Q: The target is a bacterial DUF1064 domain-containing protein: MIALKPSMRMRALGRLKQGERNKTEIAYEDDVLKPAMQAGEVLWYAFEPWKIRIGKNCFYTPDYAVLSRNGQLECHEVKGHPRIFMDDAKVKVRAASAVMPFRFLVAFPIPKNEGGGWRTVEY

The starting minibinder is: MKILYAKKVGGIELAVKEDKDNFYLEMKKDGKTLRQSYDKAEVKNLKIKTLEDSLDILEESVKDNPKAFKELISALQ

Backbone model:
């Protein structure tokens, strides 16, 4: 899989960081979500569409909400590396999974020297 | 199908329902229903209170961004 170059796109647009999506999220949307929409496997998605309360004054906003063709509502979290996901973000995803009856997926890019593409893990 | 818990927020009807084999969480607007089904055998130990709490949290999310939920429901074919 060939990911777009989010850092170059970000510089060309000049405002990506202020516009909420990081380079990894742009790549996931371009490589996975948009093609799935075009194929009819995803009916709808939105970036950071809502907050989920997971504790007192503690909220989790998924990177994407995704409605799959079979009517399943999913929350997708996109991380550039599994180690970045290990601490705070993993705790929040697990807490959200415990209070919401949705599927919670975390997506990681596969390094190019390992074949590229995307790997997902369900929580 | 039995209604266990229901709320209405932003023109969206939220409900927890059950039948013999499943629990359901529903969002309904303008004749379209988004229904998430949970097989009782697969989700063992899922308590009805957990689904009621989920509906309360979902209501809060709808209040925060009703446009997103309206778009979600409208995406149903």
């Amino acid at each position: 899989m060939i990911a777009l170059k989010p850092s170059m796109r970000m510089r060309a647009l000049g405002r990506l960081k202020q516009g909420e999506r990081n380079k990894t999220e742009i790549a996931y949307e371009d490589d996975v979500l948009k093609p799935a929409m075009q194929a009819g496997e995803v009916l709808w998605y939105a970036f950071e569409p809502w907050k989920i309360r997971i504790g007192k004054n503690c909220f989790y906003t998924p990177d994407y909400a995704v409605l799959s063709r079979n009517g399943q509502l999913e929350c997708h979290e996109v991380k550039g590396h599994p180690r970045i996901f290990m601490d705070d973000a993993k705790v929040k995803v697990r807490a959200a999974s415990a209070v919401m009856p949705f599927r919670f997926l975390v997506a990681f890019p596969i390094p190019k020297n390992e074949g590229g593409g995307w790997r997902t893990v369900e929580y | 199908m039995k209604i266990l818990y229901a709320k209405k927020v932003g023109g969206i009807e939220l409900a927890v329902k059950e039948d013999k084999d499943n629990f359901y969480l529903e969002m309904k607007k303008d004749g379209k229903t988004l229904r998430q089904s949970y097989d009782k055998a697969e989700v063992k130990n899922l308590k009805i209170k957990t689904l009621e709490d989920s509906l309360d949290i979902l209501e809060e999310s709808v209040k925060d961004n009703p446009k997103a939920f309206k778009e979600l429901i409208s995406a149903l074919q």

A: All structures and binding changes here are a model's predictions, not measurements.

Q: Are the binder swaps p.Phe69Ala and p.Leu72Phe tolerated without loss of affinity?

A: No, predicted affinity falls sharply, and no reliable pose emerges. In the binder's second helix, Phe69 rests on target Trp50, and Leu72 on target Trp44, Trp50, Leu67 and Leu73. Removing one ring may leave a gap, while adding another may crowd this hydrophobic patch.

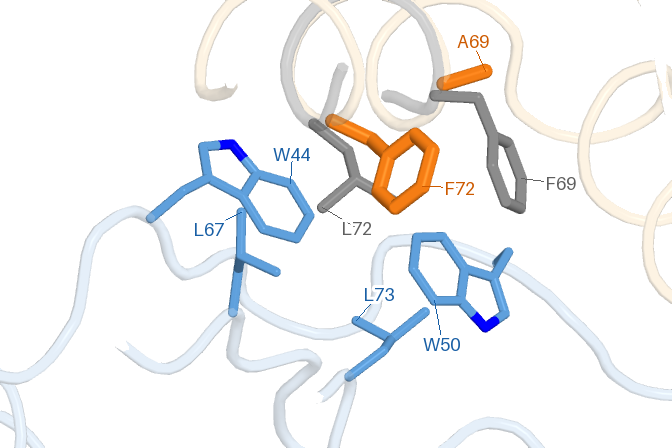
Swaps p.Leu72Phe and p.Phe69Ala on the earlier pose, with old side chains gray, new ones orange, and target Trp44, Trp50, Leu67 and Leu73 blue. These views use one predicted model apiece and draw its polar contacts as dashes; the description keeps to bonds found in a majority of the models.

Q: How do p.Tyr38Phe and p.Lys67Glu affect recognition of the target?

A: Predicted recognition improves, making this the template, the design that further swaps build on. On the binder's fourth strand, Phe38 lies against target Pro101 as tyrosine did, and shedding the hydroxyl may suit that nonpolar ring. Binder position 67 has no lasting contact either way, though its charge reversal could contribute.

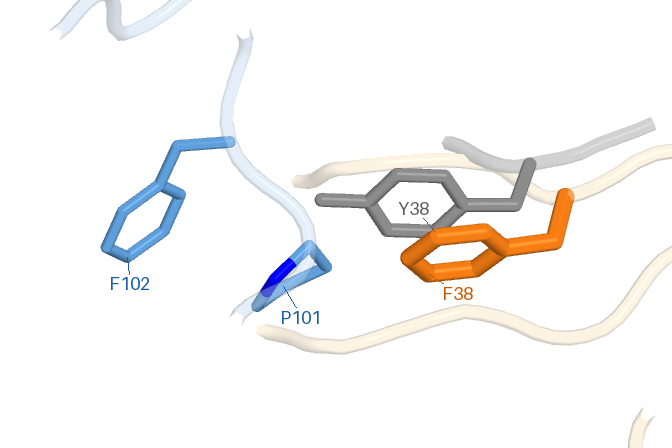
Swap p.Tyr38Phe beside target Pro101 and Phe102.

Q: Does the binder bind better with p.Ile57Lys and p.Asn65Gln?

A: No, it is predicted to bind far worse, with no dependable pose. In the template, first-helix Ile57 nestles against target Arg53, Val99 and Met100, an unpromising spot for a positive charge. The binder's loop residue Asn65 hydrogen-bonds to the backbone of target Pro49, which longer glutamine may overshoot.

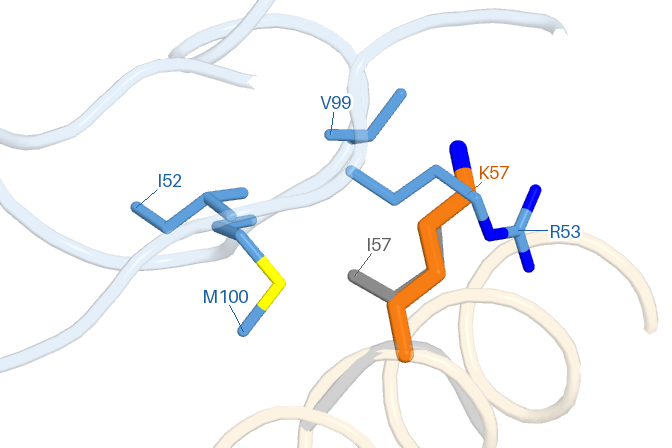
Swap p.Ile57Lys on the earlier pose, with target Ile52, Arg53, Val99 and Met100.

Q: Are p.Gln36Leu and p.Phe38Tyr tolerated?

A: No, predicted affinity drops. On the binder's fourth strand, Leu36 keeps glutamine's contact with target Phe102 and adds target Pro101, while Tyr38 gains a hydrogen bond to that proline's backbone. These gains don't explain the decline.

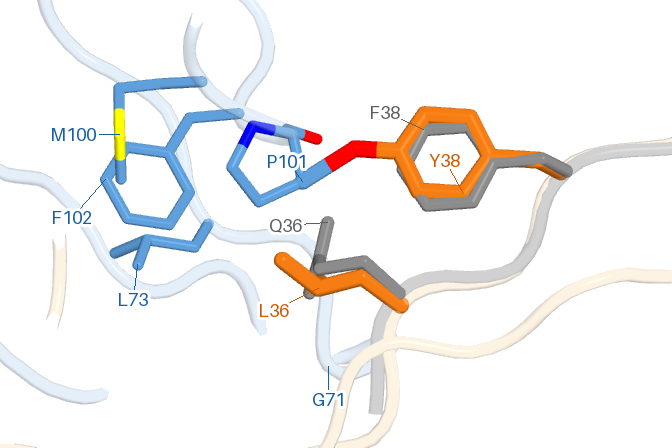
Swaps p.Gln36Leu and p.Phe38Tyr, old binder laid onto the new pose, with target Gly71, Leu73, Met100, Pro101 and Phe102.

Q: What do p.Phe38Tyr and p.Asp64Tyr do to recognition?

A: It suffers in the prediction. Binder Tyr38 again bonds to target Pro101, and first-helix Tyr64 touches target Lys51 as aspartate did, without the complementary charge. Binder Gln36 gains hydrogen bonds, but binder Leu34 and Ser61 lose packing. Both steps restoring Tyr38 do worse, which suggests phenylalanine is preferable.

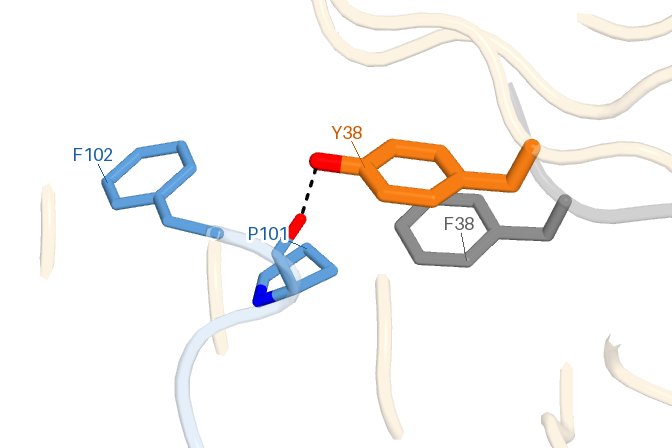
Swap p.Phe38Tyr near target Pro101 and Phe102.

Q: Is binding better with p.Glu60Ile and p.Ser61Glu?

A: No, modelled binding is far worse, and the pose is uncertain. In the template's first helix, Glu60 forms a salt bridge with target Arg53, while Ser61 touches target Trp50 and bonds to the backbone of target Lys51. Isoleucine cannot pair with a charge, and glutamate may be too large for serine's place.

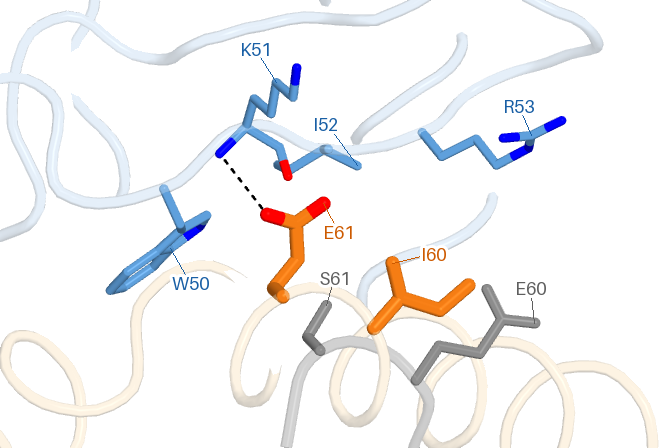
Swaps p.Ser61Glu and p.Glu60Ile with target Trp50, Lys51, Ile52 and Arg53.

Q: Does affinity survive p.Glu42Gln and p.Leu72Met?

A: Yes, predicted affinity even improves, and this becomes the template. Binder Met72 keeps all of leucine's partners, perhaps fitting them better through its flexibility. Binder loop position 42 has no lasting contact before or after. Meanwhile, binder Gln36 gains hydrogen bonds to target Gly71 and Gln72, and binder Leu34 shifts from target Leu73 to Leu67. Neither swap can be credited alone.

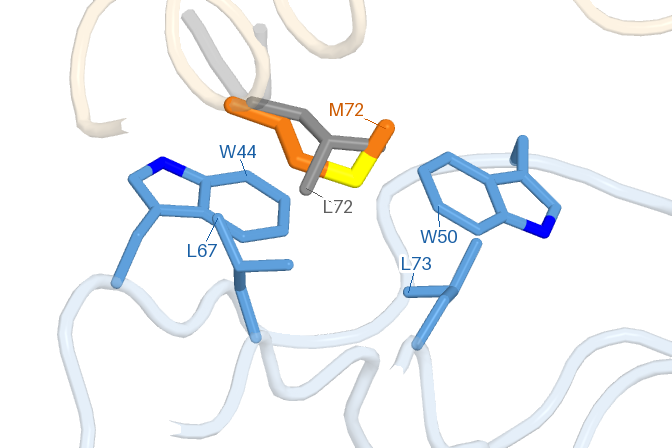
Swap p.Leu72Met among target Trp44, Trp50, Leu67 and Leu73.

Q: How does recognition respond to p.Ser37Ala and p.Ser54Ala?

A: It is predicted to improve, so both join the template. The binder's first-helix Ala54 gives up serine's hydrogen bond to the backbone of target Val99 and only grazes Val99 and Met100. Its fourth-strand Ala37 newly brushes target Pro101. Small nonpolar groups may let the surfaces settle together, since binder Leu25, Leu34 and Gln36 gain packing on target Met100, Gly71 and Leu73, respectively.

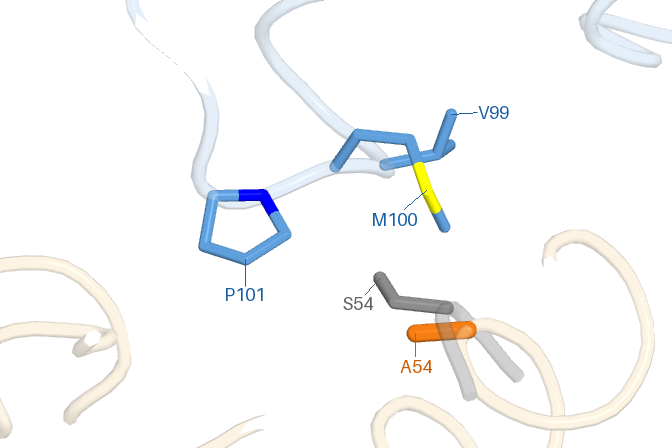
Swap p.Ser54Ala beside target Val99, Met100 and Pro101.

Q: Does this template bind better with p.Ile57Lys and p.Asn65Gln?

A: No, predicted binding is again far worse, without a trustworthy pose. The intervening swaps apparently cannot make up for disturbing binder Ile57's packing and binder Asn65's backbone bond together.

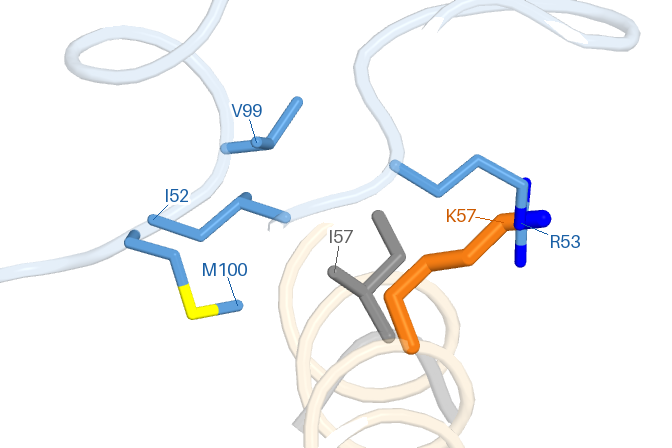
Swap p.Ile57Lys laid onto the earlier pose, near target Ile52, Arg53, Val99 and Met100.

Q: Is p.Asn65Gln tolerated alongside p.Phe23Ile?

A: No, much of the predicted affinity is lost. Binder Gln65 leans on target Trp50 instead of bonding to target Pro49, suggesting that asparagine's length matters. Binder position 23, on the third strand, has no steady target contact, but losing its ring might disturb the fold.

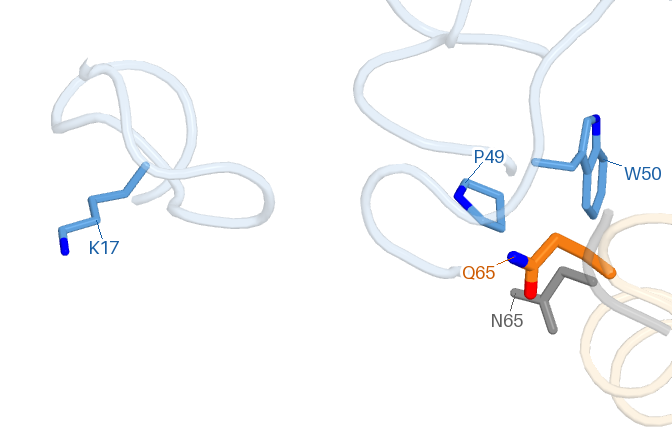
Swap p.Asn65Gln with target Lys17, Pro49 and Trp50.

Q: What is the effect of p.Asn22Asp and p.Lys63Ala on recognition?

A: Predicted recognition looks essentially the same, and the template stays. Neither binder position, on the third strand and first helix respectively, engages the target before or after. Binder Asp64 leaves target Lys51 and binder Gln42 bonds to the backbone of target Ala98, with little net effect.

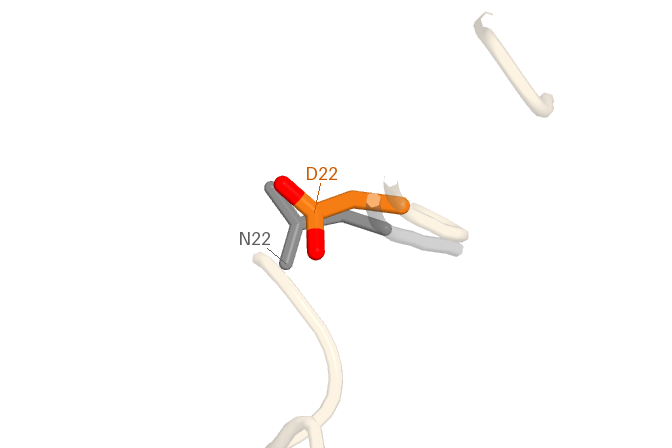
Swap p.Asn22Asp, with no target residue close enough to draw.

Q: Is binding better with p.Ile57Lys and p.Lys63Ala?

A: No, far worse in the model. Binder Lys57 keeps target Val99 but loses target Arg53 and Met100. Since p.Lys63Ala appeared harmless in the previous step, lysine is the likely cause, perhaps through repulsion from the arginine and poorer hydrophobic packing.

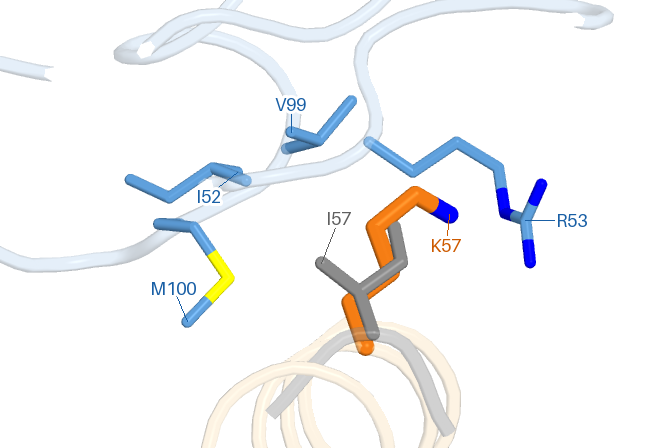
Swap p.Ile57Lys with target Ile52, Arg53, Val99 and Met100.

Q: Are p.Ile3Thr and p.Thr33Ile tolerated?

A: Yes, with predicted affinity about unchanged, though they are not carried forward. These positions on the binder's first and fourth strands make no lasting target contact. Binder Leu25 loses target Met100 and binder Asp64 loses its bond to target Lys51, so those contacts seem dispensable.

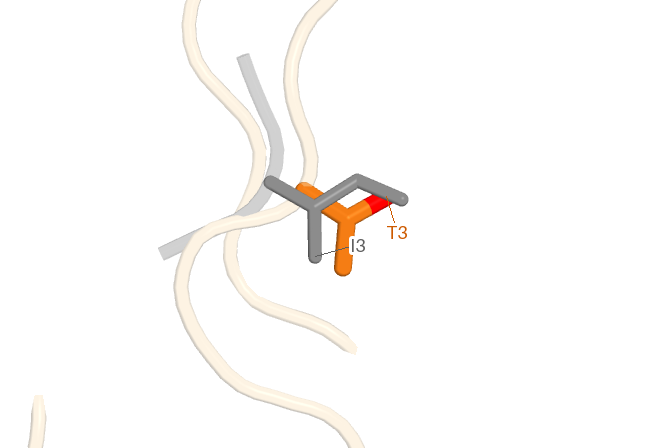
Swap p.Ile3Thr, with no target residue within drawing range.

Q: How do p.Asp53Asn and p.Ile57Lys change recognition?

A: Predicted recognition suffers badly, and the binder docks differently. Its Lys57 abandons isoleucine's site for target Gly71 and Gln72, while its first-helix Asn53 skims target Asn70 and Gly71, where aspartate had no steady partner. This fits Ile57 anchoring the original pose.

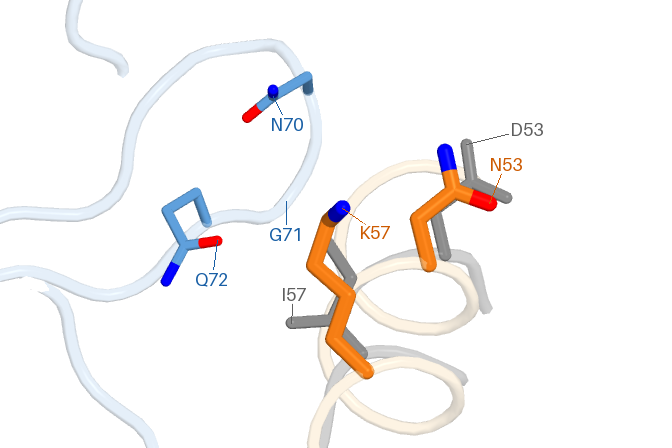
Swaps p.Ile57Lys and p.Asp53Asn, old binder laid onto the new pose, with target Asn70, Gly71 and Gln72.

Q: Does the binder bind better with p.Leu58Ile and p.Phe69Ala?

A: No, it is expected to bind worse. Its first-helix Ile58 presses more closely than leucine on target Met100 and Phe102, but its Ala69 hardly reaches target Trp50. The lost aromatic packing may outweigh the gain, consistent with the first step.

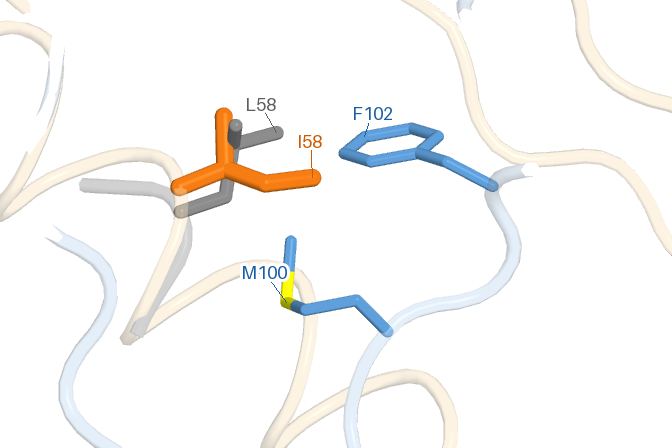
Swap p.Leu58Ile beside target Met100 and Phe102.

Q: Is affinity preserved with p.Leu34Gln and p.Gln77Tyr?

A: No, computed affinity falls. The binder's fourth-strand Gln34 trades packing on target Leu67 and Gly71 for a bond to Gly71's backbone, which binder Gln36 loses. Terminal Tyr77 touches target Leu43 as glutamine did. The polar bond may be poor compensation for hydrophobic contact.

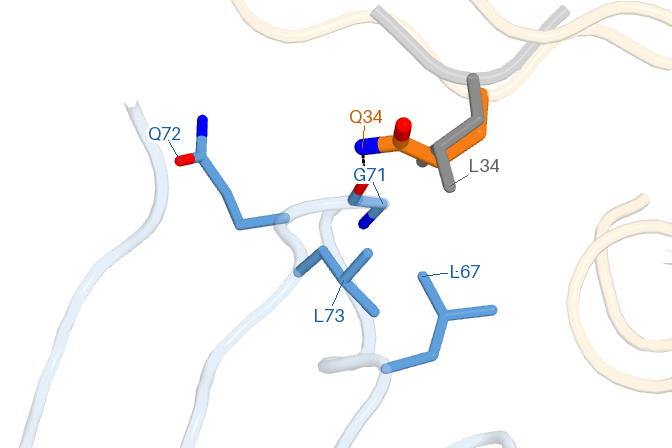
Swap p.Leu34Gln with target Leu67, Gly71, Gln72 and Leu73.

Q: What happens to recognition with p.Lys28Glu and p.Asp39Ser?

A: Predicted recognition worsens. Neither binder position, on the third and fourth strands, holds the target before or after, so the contacts offer no explanation.

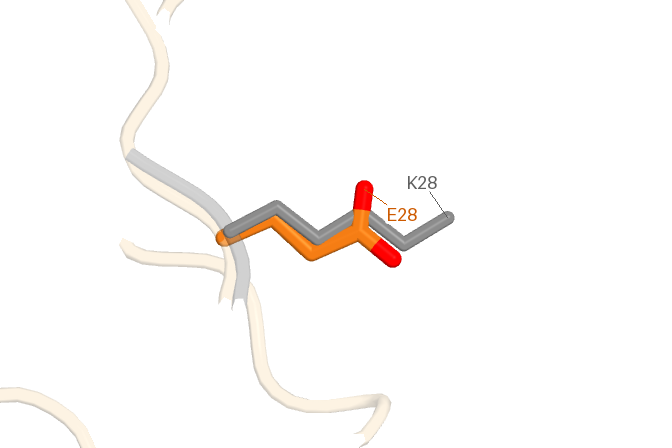
Swap p.Lys28Glu, with no target residue near enough to show.

Q: Which design comes out best?

A: The template carrying p.Ser37Ala, p.Tyr38Phe, p.Glu42Gln, p.Ser54Ala, p.Lys67Glu and p.Leu72Met, which is predicted to bind far better than the start, with a confidently modelled interface: MKILYAKKVGGIELAVKEDKDNFYLEMKKDGKTLRQAFDKAQVKNLKIKTLEDALDILEESVKDNPEAFKEMISALQ

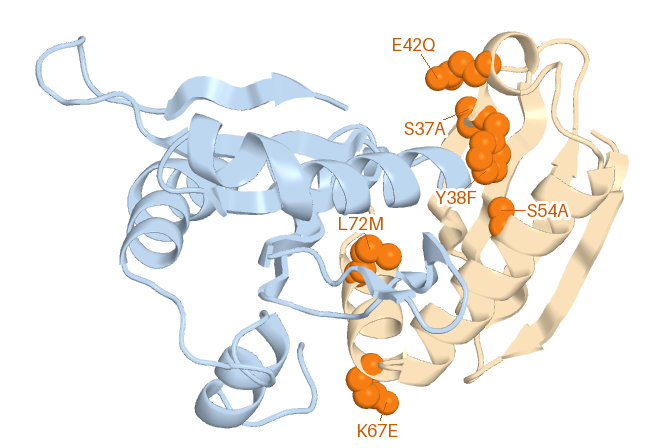
The final complex, target pale blue and binder pale orange, with side chains that differ from the start as orange spheres.

Q: What does this target want from a binder?

A: The predictions favor covering two largely hydrophobic patches. Around target Trp44, Trp50, Leu67 and Leu73, they favor the binder's aromatic Phe69, flexible Met72 and nonpolar Leu34. Around target Val99 to Phe102, they favor hydrophobic Ile57 and Phe38, with small alanines at binder positions 37 and 54.

The favored polar contacts join binder Glu60 to target Arg53, binder Ser61 and Asn65 to the backbone of target Lys51 and Pro49, and binder Gln36 to target residues 71 to 73.

In the binder, the predictions argue most strongly against lysine at 57. They also discourage glutamine at 34 or 65, alanine at 69, tyrosine at 38, and replacing Glu60 and Ser61 together. Because the swaps come in pairs, these individual preferences remain inferences.